# Fitting a nanobody to a bacterial thioredoxin-like protein

A phenylalanine sits on a strand of our target, a bacterial thioredoxin-like fold domain-containing protein, with acidic residues just before it and a pair of arginines just after. What does such a surface ask of a nanobody?

Target sequence: MNVRIIATRGCSHRHNLERELKDLAIVYEVLFVEDHPEIVQRYNIRHSPNLVVDEEVVFRRQPTEDELRALFKSN

Starting nanobody: EVQLVESGGGLVQPGGSLTLSCAASGFTISDYQMAWYRQAPGKKRELVAFITIDNSAYYMDSVKGRFTISRDNAKNSVYLQMNSLRAEDTAVYYCAAGEDILRASSWGQGTLVTVSS

Predicted starting complex, target first:
Amino acid sequence: MNVRIIATRGCSHRHNLERELKDLAIVYEVLFVEDHPEIVQRYNIRHSPNLVVDEEVVFRRQPTEDELRALFKSN
Amino acid sequence: EVQLVESGGGLVQPGGSLTLSCAASGFTISDYQMAWYRQAPGKKRELVAFITIDNSAYYMDSVKGRFTISRDNAKNSVYLQMNSLRAEDTAVYYCAAGEDILRASSWGQGTLVTVSS
Repeated sequence: MNVRIIATRGCSHRHNLERELKDLAIVYEVLFVEDHPEIVQRYNIRHSPNLVVDEEVVFRRQPTEDELRALFKSN
Repeated sequence: EVQLVESGGGLVQPGGSLTLSCAASGFTISDYQMAWYRQAPGKKRELVAFITIDNSAYYMDSVKGRFTISRDNAKNSVYLQMNSLRAEDTAVYYCAAGEDILRASSWGQGTLVTVSS
């Protein structure tokens, strides 16, 4: 399972999403749109943060704790 | 106008099954993540399941293995197959659209599921 956060560098909500993923013991990487402008068109990014799982943008916003549990604990 | 209409609720015995339907109008569900929520008396509305644009389905632990969310983009509809129903599944069930879940003022009236002997 490949997990990525796509965010702007100024996104304060990204830190909260990182903390929640760490609490769930999920390995993830962060891609900043400023460093990878091609991902904006590829994933149709309009807001920050975005959570991508196996190349699908599952959330284009900060997900709730329940949404993260459904996503990662249901496997 | 955007509208989500839930149906298929009813009274059922423990261990029974129901299929809920959600008919959408005013928008195309294929462009959105879709979800089912439920609210029992005196409790906050809680997520049950969601299905992504790519048809990946995800479930809360309380329903995993018993419920199946699906969508039919041609009918602009979302379904929740509920099996092995338990008393704690008693709630009003709501359909929701969008990665952000549409605002609470966009919720439909829901469909009541009562699981009782």

Every structure and effect here is a computed prediction, and none has been confirmed by experiment. Residues are numbered sequentially along each chain, not by an antibody scheme. Each step mutates the working design, the best so far, and is compared with it.

## CDR2, CDR1 and the target's acidic stretch

What happens with S to R at position 56, in CDR2? The starting nanobody cannot be placed reliably on the target, so the serine has no contacts to guide us.

Predicted affinity rises, and this becomes the working design. The arginine forms a salt bridge with target E56 and hydrogen bonds to the backbone of target V53 and D54. Its long, positive side chain probably anchors the loop on an acidic stretch that serine is too short to grip.

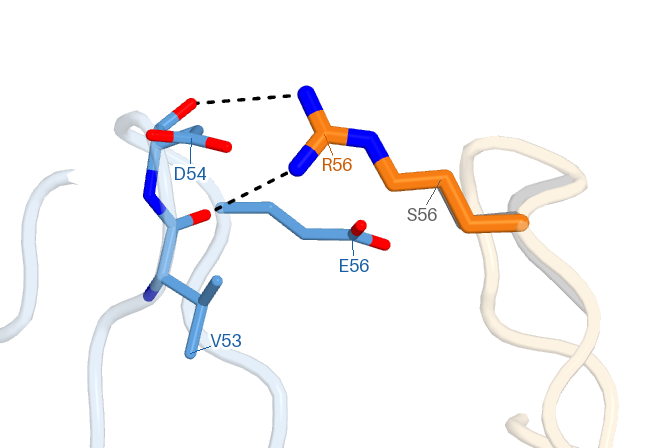
S to R at position 56 beside target V53, D54 and E56, with the old side chain gray, the new one orange and target residues blue. Each close-up shows one of several predicted models, with close polar atoms joined by dashes; the text goes by what most predictions agree on, which may be fewer bonds.

What about D to N at position 31, a CDR1 residue with no consistent target contact?

The mutation is predicted to be neutral and is not kept. Asparagine finds no lasting partner either, so the charge here seems to matter little.

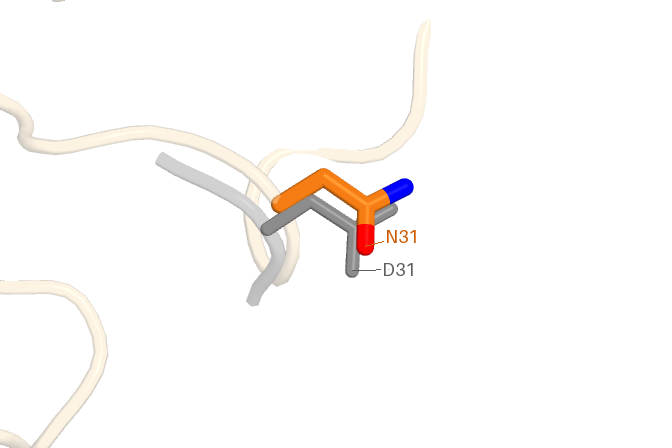
D to N at position 31, with no target residue near enough to draw.

Suppose we combine D to E at position 54 with R to D at position 56? Binder D54 lies against target E56, hydrogen bonding to it through the backbone despite their like charges. Binder R56 pairs with that same glutamate and holds the nearby backbone.

Predicted affinity falls sharply, and both mutations are dropped. No reliable pose remains. A likely reading is that the loop now offers only acids to an acidic surface, though the share of each mutation is unknown.

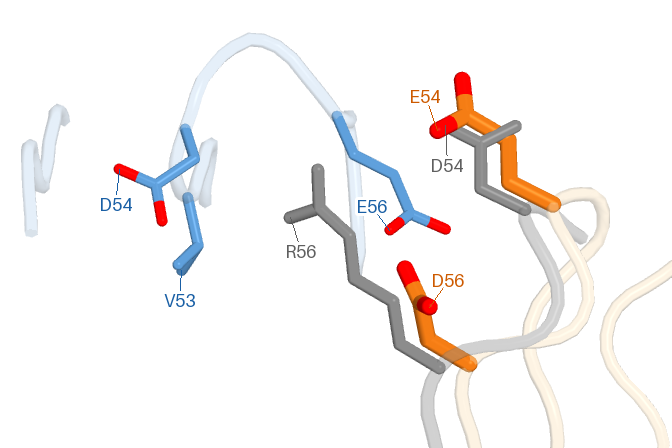
D to E at position 54 and R to D at position 56, with target V53, D54 and E56.

## CDR3 and CDR2 across the site

In CDR3, what follows from G to D at position 98 together with I to G at position 101? The glycine only grazes target R61, and the isoleucine has no stable contact.

This is a far better predicted binder, and both mutations carry forward. D98 forms a salt bridge with target R61, G101 brushes target R60 and R61, and binder Q33 loses a hydrogen bond to the backbone of target V58. The new charge pair is a plausible cause, but removing the bulky isoleucine may also help.

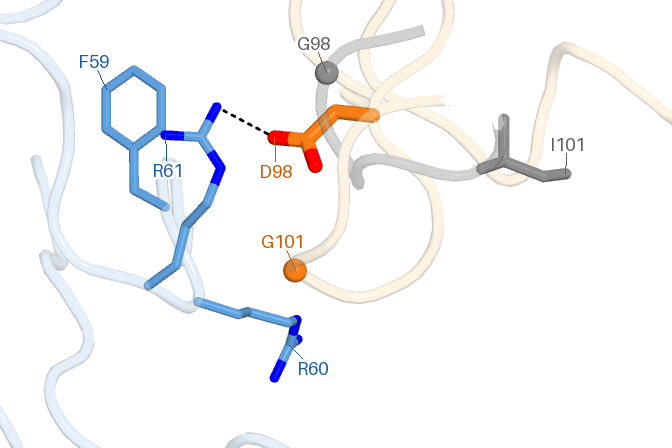
G to D at position 98 and I to G at position 101, with target F59, R60 and R61.

How does the design respond to R to W at position 56 plus D to T at position 100? Binder R56 holds target V53, D54 and E56, while binder D100 forms a salt bridge with target R46.

The pair is predicted to be strongly deleterious and is discarded. The nanobody no longer has a dependable placement. Neither replacement is charged, so attraction is probably lost in CDR2 and CDR3 at once.

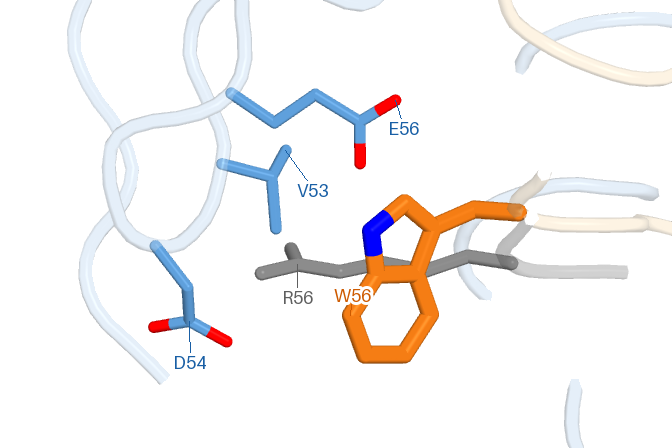
R to W at position 56, with target V53, D54 and E56.

What would you expect from G to N at position 101, where glycine lightly touches target R60 and R61?

Predicted affinity holds level, and glycine stays. Asparagine makes no consistent contact, which suggests that those light touches contribute little.

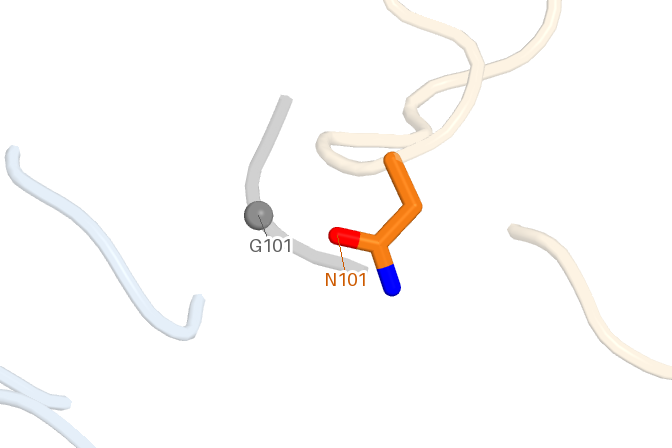
G to N at position 101, with the old binder laid onto the new pose and no target residue in drawing range.

And F to H at position 50 with D to K at position 100? Binder F50, in CDR2, rests against target V58, F59, E67 and A70, and D100 pairs with target R46.

The result is a much poorer predicted binder, which is set aside. There is no trustworthy pose to inspect. Polar histidine may suit the largely hydrophobic patch badly, and lysine would bring a positive charge toward an arginine. Either could account for the loss.

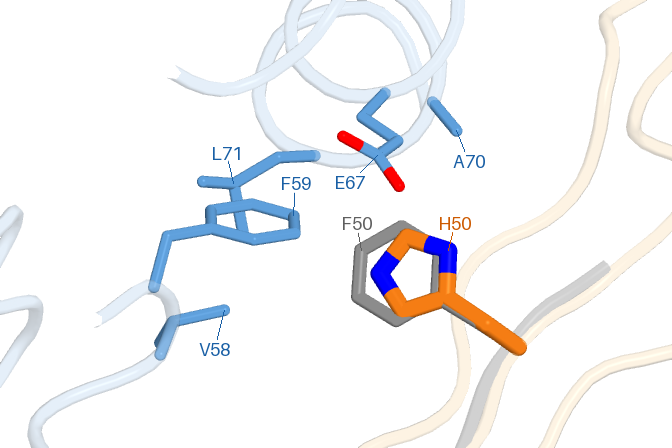
F to H at position 50, laid onto the earlier pose, with target V58, F59, E67, A70 and L71.

What if F to H at position 50 comes instead with R to K at position 103? F50 covers the same patch, while binder R103 just reaches target R61 and T64.

Again predicted affinity falls steeply, and neither mutation is kept. The pose is again unresolved. Because the lysine preserves the charge of a marginal contact, suspicion falls on the histidine, although it is never tested alone.

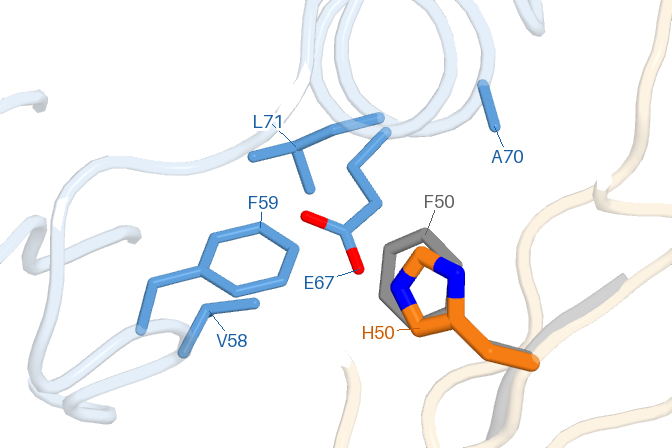
F to H at position 50 in this variant, laid onto the earlier pose beside target V58, F59, E67, A70 and L71.

Where do Y to W at position 59 and D to W at position 98 take us? Binder Y59, in CDR2, skims target A70 and S74, and D98 has its salt bridge to target R61.

Together they are predicted to be highly deleterious, so the working design stands. No convincing complex emerges. Tryptophan at 98 cannot supply the charge pair and may crowd the interface, but this step alone cannot separate the mutations.

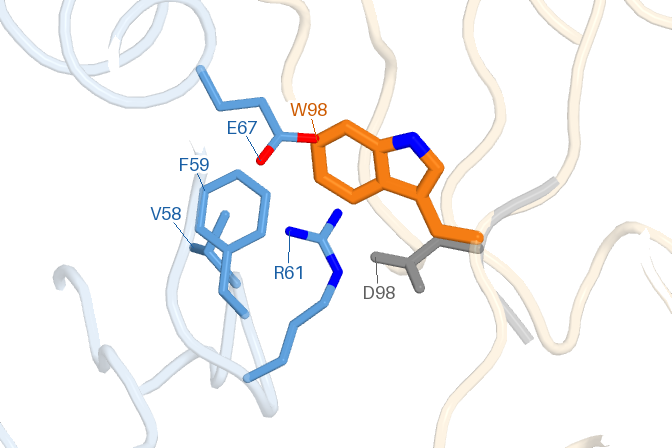
D to W at position 98, laid onto the earlier pose, with target V58, F59, R61 and E67.

What does G to P at position 101 do, exchanging the most flexible residue for the most constrained? The glycine makes only glancing contact with target R60 and R61.

The change is predicted to be neutral and is not adopted. Proline has no steady partner on the target. With glycine, asparagine and proline faring alike, the loop apparently needs no special flexibility here.

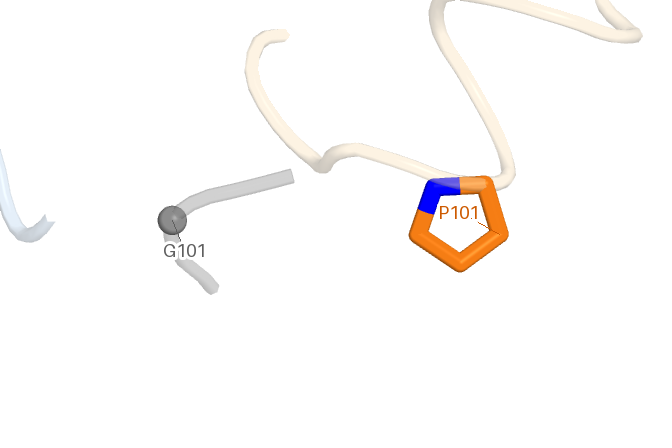
G to P at position 101, with the old binder laid onto the new pose and no target residue close enough to show.

## The charged contacts

What comes of D to K at position 54? The binder's aspartate sits against target E56, acid beside acid, with its backbone hydrogen bonded to that residue.

The mutation is predicted to be beneficial and joins the working design. Lysine keeps both the backbone hydrogen bond and the packing, while the like-charge encounter disappears. No new salt bridge is seen, so relief of repulsion is the likelier explanation.

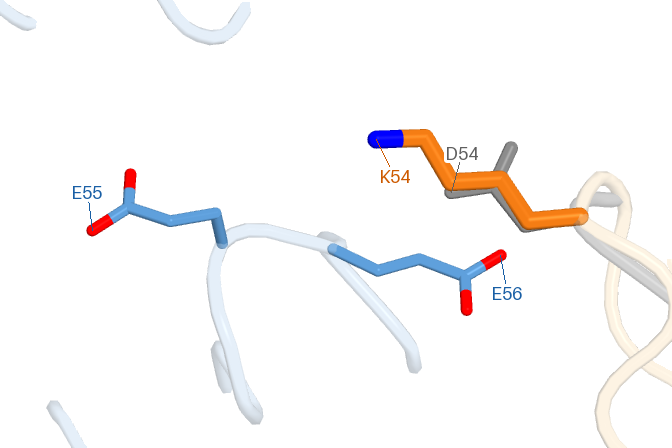
D to K at position 54, with target E55 and E56.

How do D to G at position 98 and D to T at position 100 fare together? These aspartates pair with target R61 and R46, respectively.

Predicted affinity falls, and the aspartates stay. Neither replacement holds a contact. Elsewhere, binder D61 now meets target K73, and the charge of binder R103 is no longer close to target R61, but this apparently fails to offset the missing salt bridges. The loss is milder than in the earlier pairs with tryptophan at 56 or 98, hinting that those tryptophans do harm of their own, though the working design has since changed.

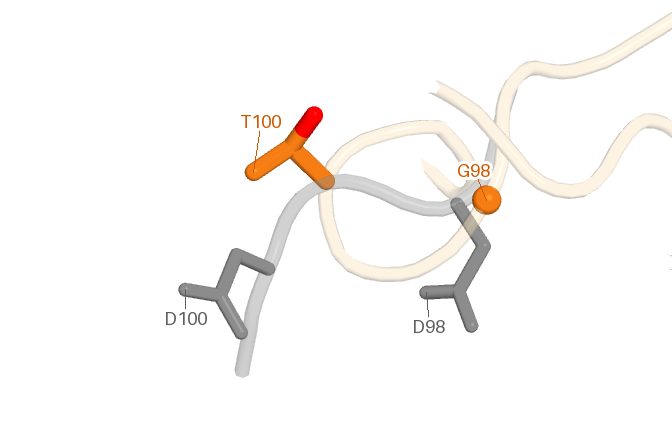
D to G at position 98 and D to T at position 100, with the old binder laid onto the new pose and no target residue near enough to draw.

## The target's helix and the rim

What is the effect of D to N at position 31 alongside Y to W at position 59? Binder D31 has no regular contact, and Y59 only grazes target A70.

Predicted affinity is essentially unchanged, and neither is carried forward. N31 stays unengaged, while W59 makes a backbone hydrogen bond to target S74. Tryptophan seems tolerated here, which points toward position 98 as the trouble in the earlier double tryptophan variant.

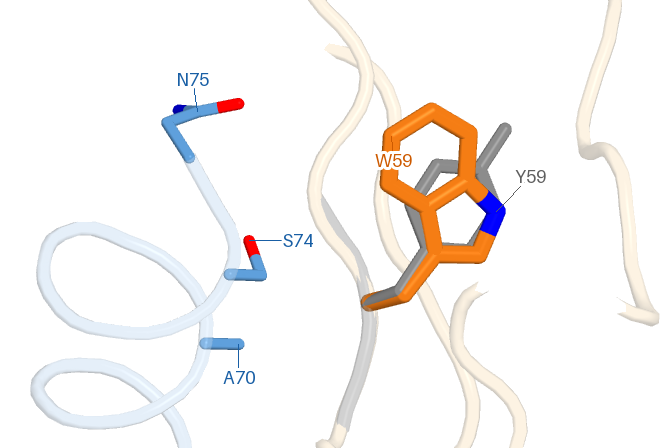
Y to W at position 59, with target A70, S74 and N75.

Then what of Y to T at position 59, starting from the same light touch on target A70?

This makes a poorer predicted binder, so tyrosine remains. Threonine still brushes A70, and the contacts do not explain the loss. Since tyrosine and tryptophan both serve, an aromatic ring may support the shape of the nanobody itself.

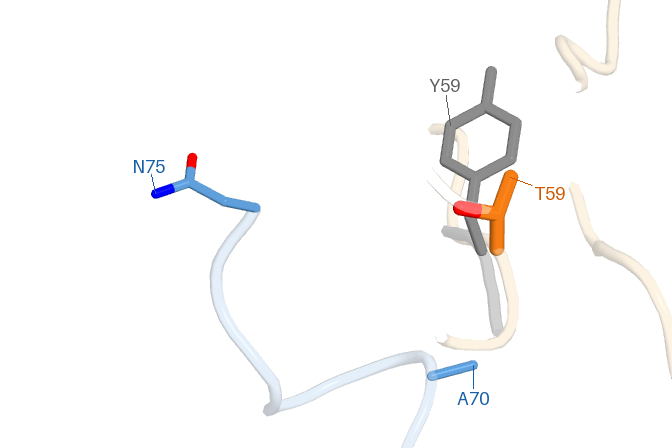
Y to T at position 59, with target A70 and N75.

How about L to Q at position 102, where the CDR3 leucine just reaches target R61?

It is predicted to be neutral, and leucine is retained. Glutamine makes the same faint contact, suggesting a rim position that accepts polar and nonpolar side chains.

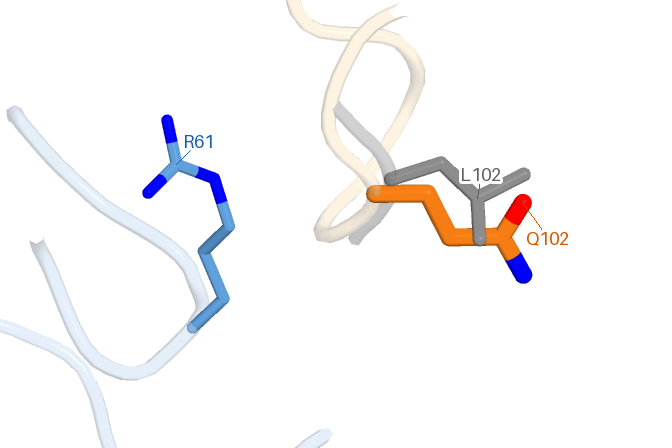
L to Q at position 102, with target R61.

What results from Y to I at position 58? This CDR2 tyrosine lies against A70 and L71 on the target's helix.

Predicted affinity falls a long way, and the mutation is rejected. Isoleucine touches the same residues, but the pose shifts. Binder L47 leaves target D66, F50 leaves target A70, and R56 loses its hydrogen bond to the backbone of target V53, while binder Q33 regains its bond to the backbone of target V58. The flat ring may set the angle of approach in a way that a shorter, branched side chain cannot.

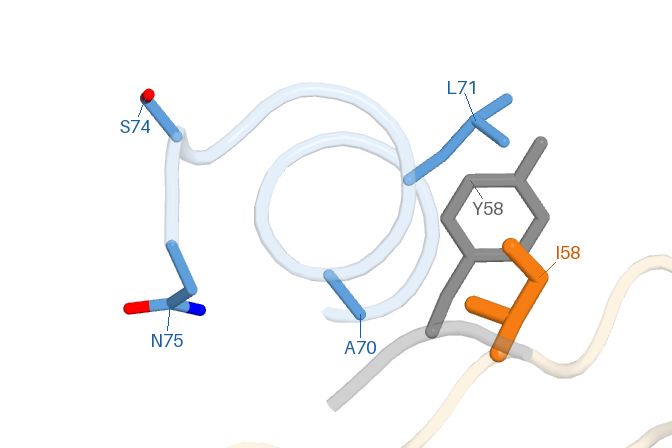
Y to I at position 58, with target A70, L71, S74 and N75.

## The whole interface

The best design overall carries D to K at position 54, S to R at position 56, G to D at position 98 and I to G at position 101. It is a far better predicted binder than the start, and its interface is modelled with moderate confidence.

Final nanobody: EVQLVESGGGLVQPGGSLTLSCAASGFTISDYQMAWYRQAPGKKRELVAFITIKNRAYYMDSVKGRFTISRDNAKNSVYLQMNSLRAEDTAVYYCAADEDGLRASSWGQGTLVTVSS

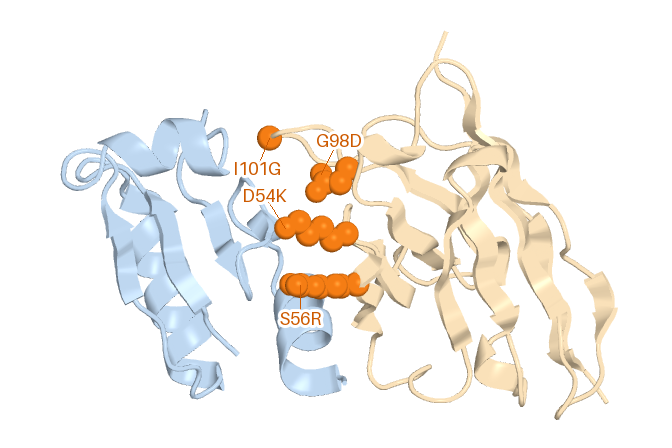
The final complex, with the target pale blue, the binder pale orange and side chains that differ from the start as orange spheres.

So what does this target want? The predictions favor charges matched patch by patch. Around target E56, where binder T52 and the backbone of positions 53 and 54 supply hydrogen bonds, they prefer arginine at 56 and lysine over aspartate at 54. Facing target R61 and R46, they prefer aspartates at 98 and 100, although these are only tested in paired mutations.

On the strand and helix, they favor aromatic packing: binder F50 against target V58, F59 and A70, and binder Y58 against target A70 and L71, with an aromatic neighbor at 59. Framework residues L47, M60 and K64 extend the contact along the helix but are untested. Binder positions 31, 101 and 102 appear to leave room for variation.

The predictions argue against acids facing the acidic stretch, against stripping the charges from 98 and 100, and against giving up the rings at 58 and 59. Tryptophan at 56 or 98 and histidine at 50 are probably best avoided too.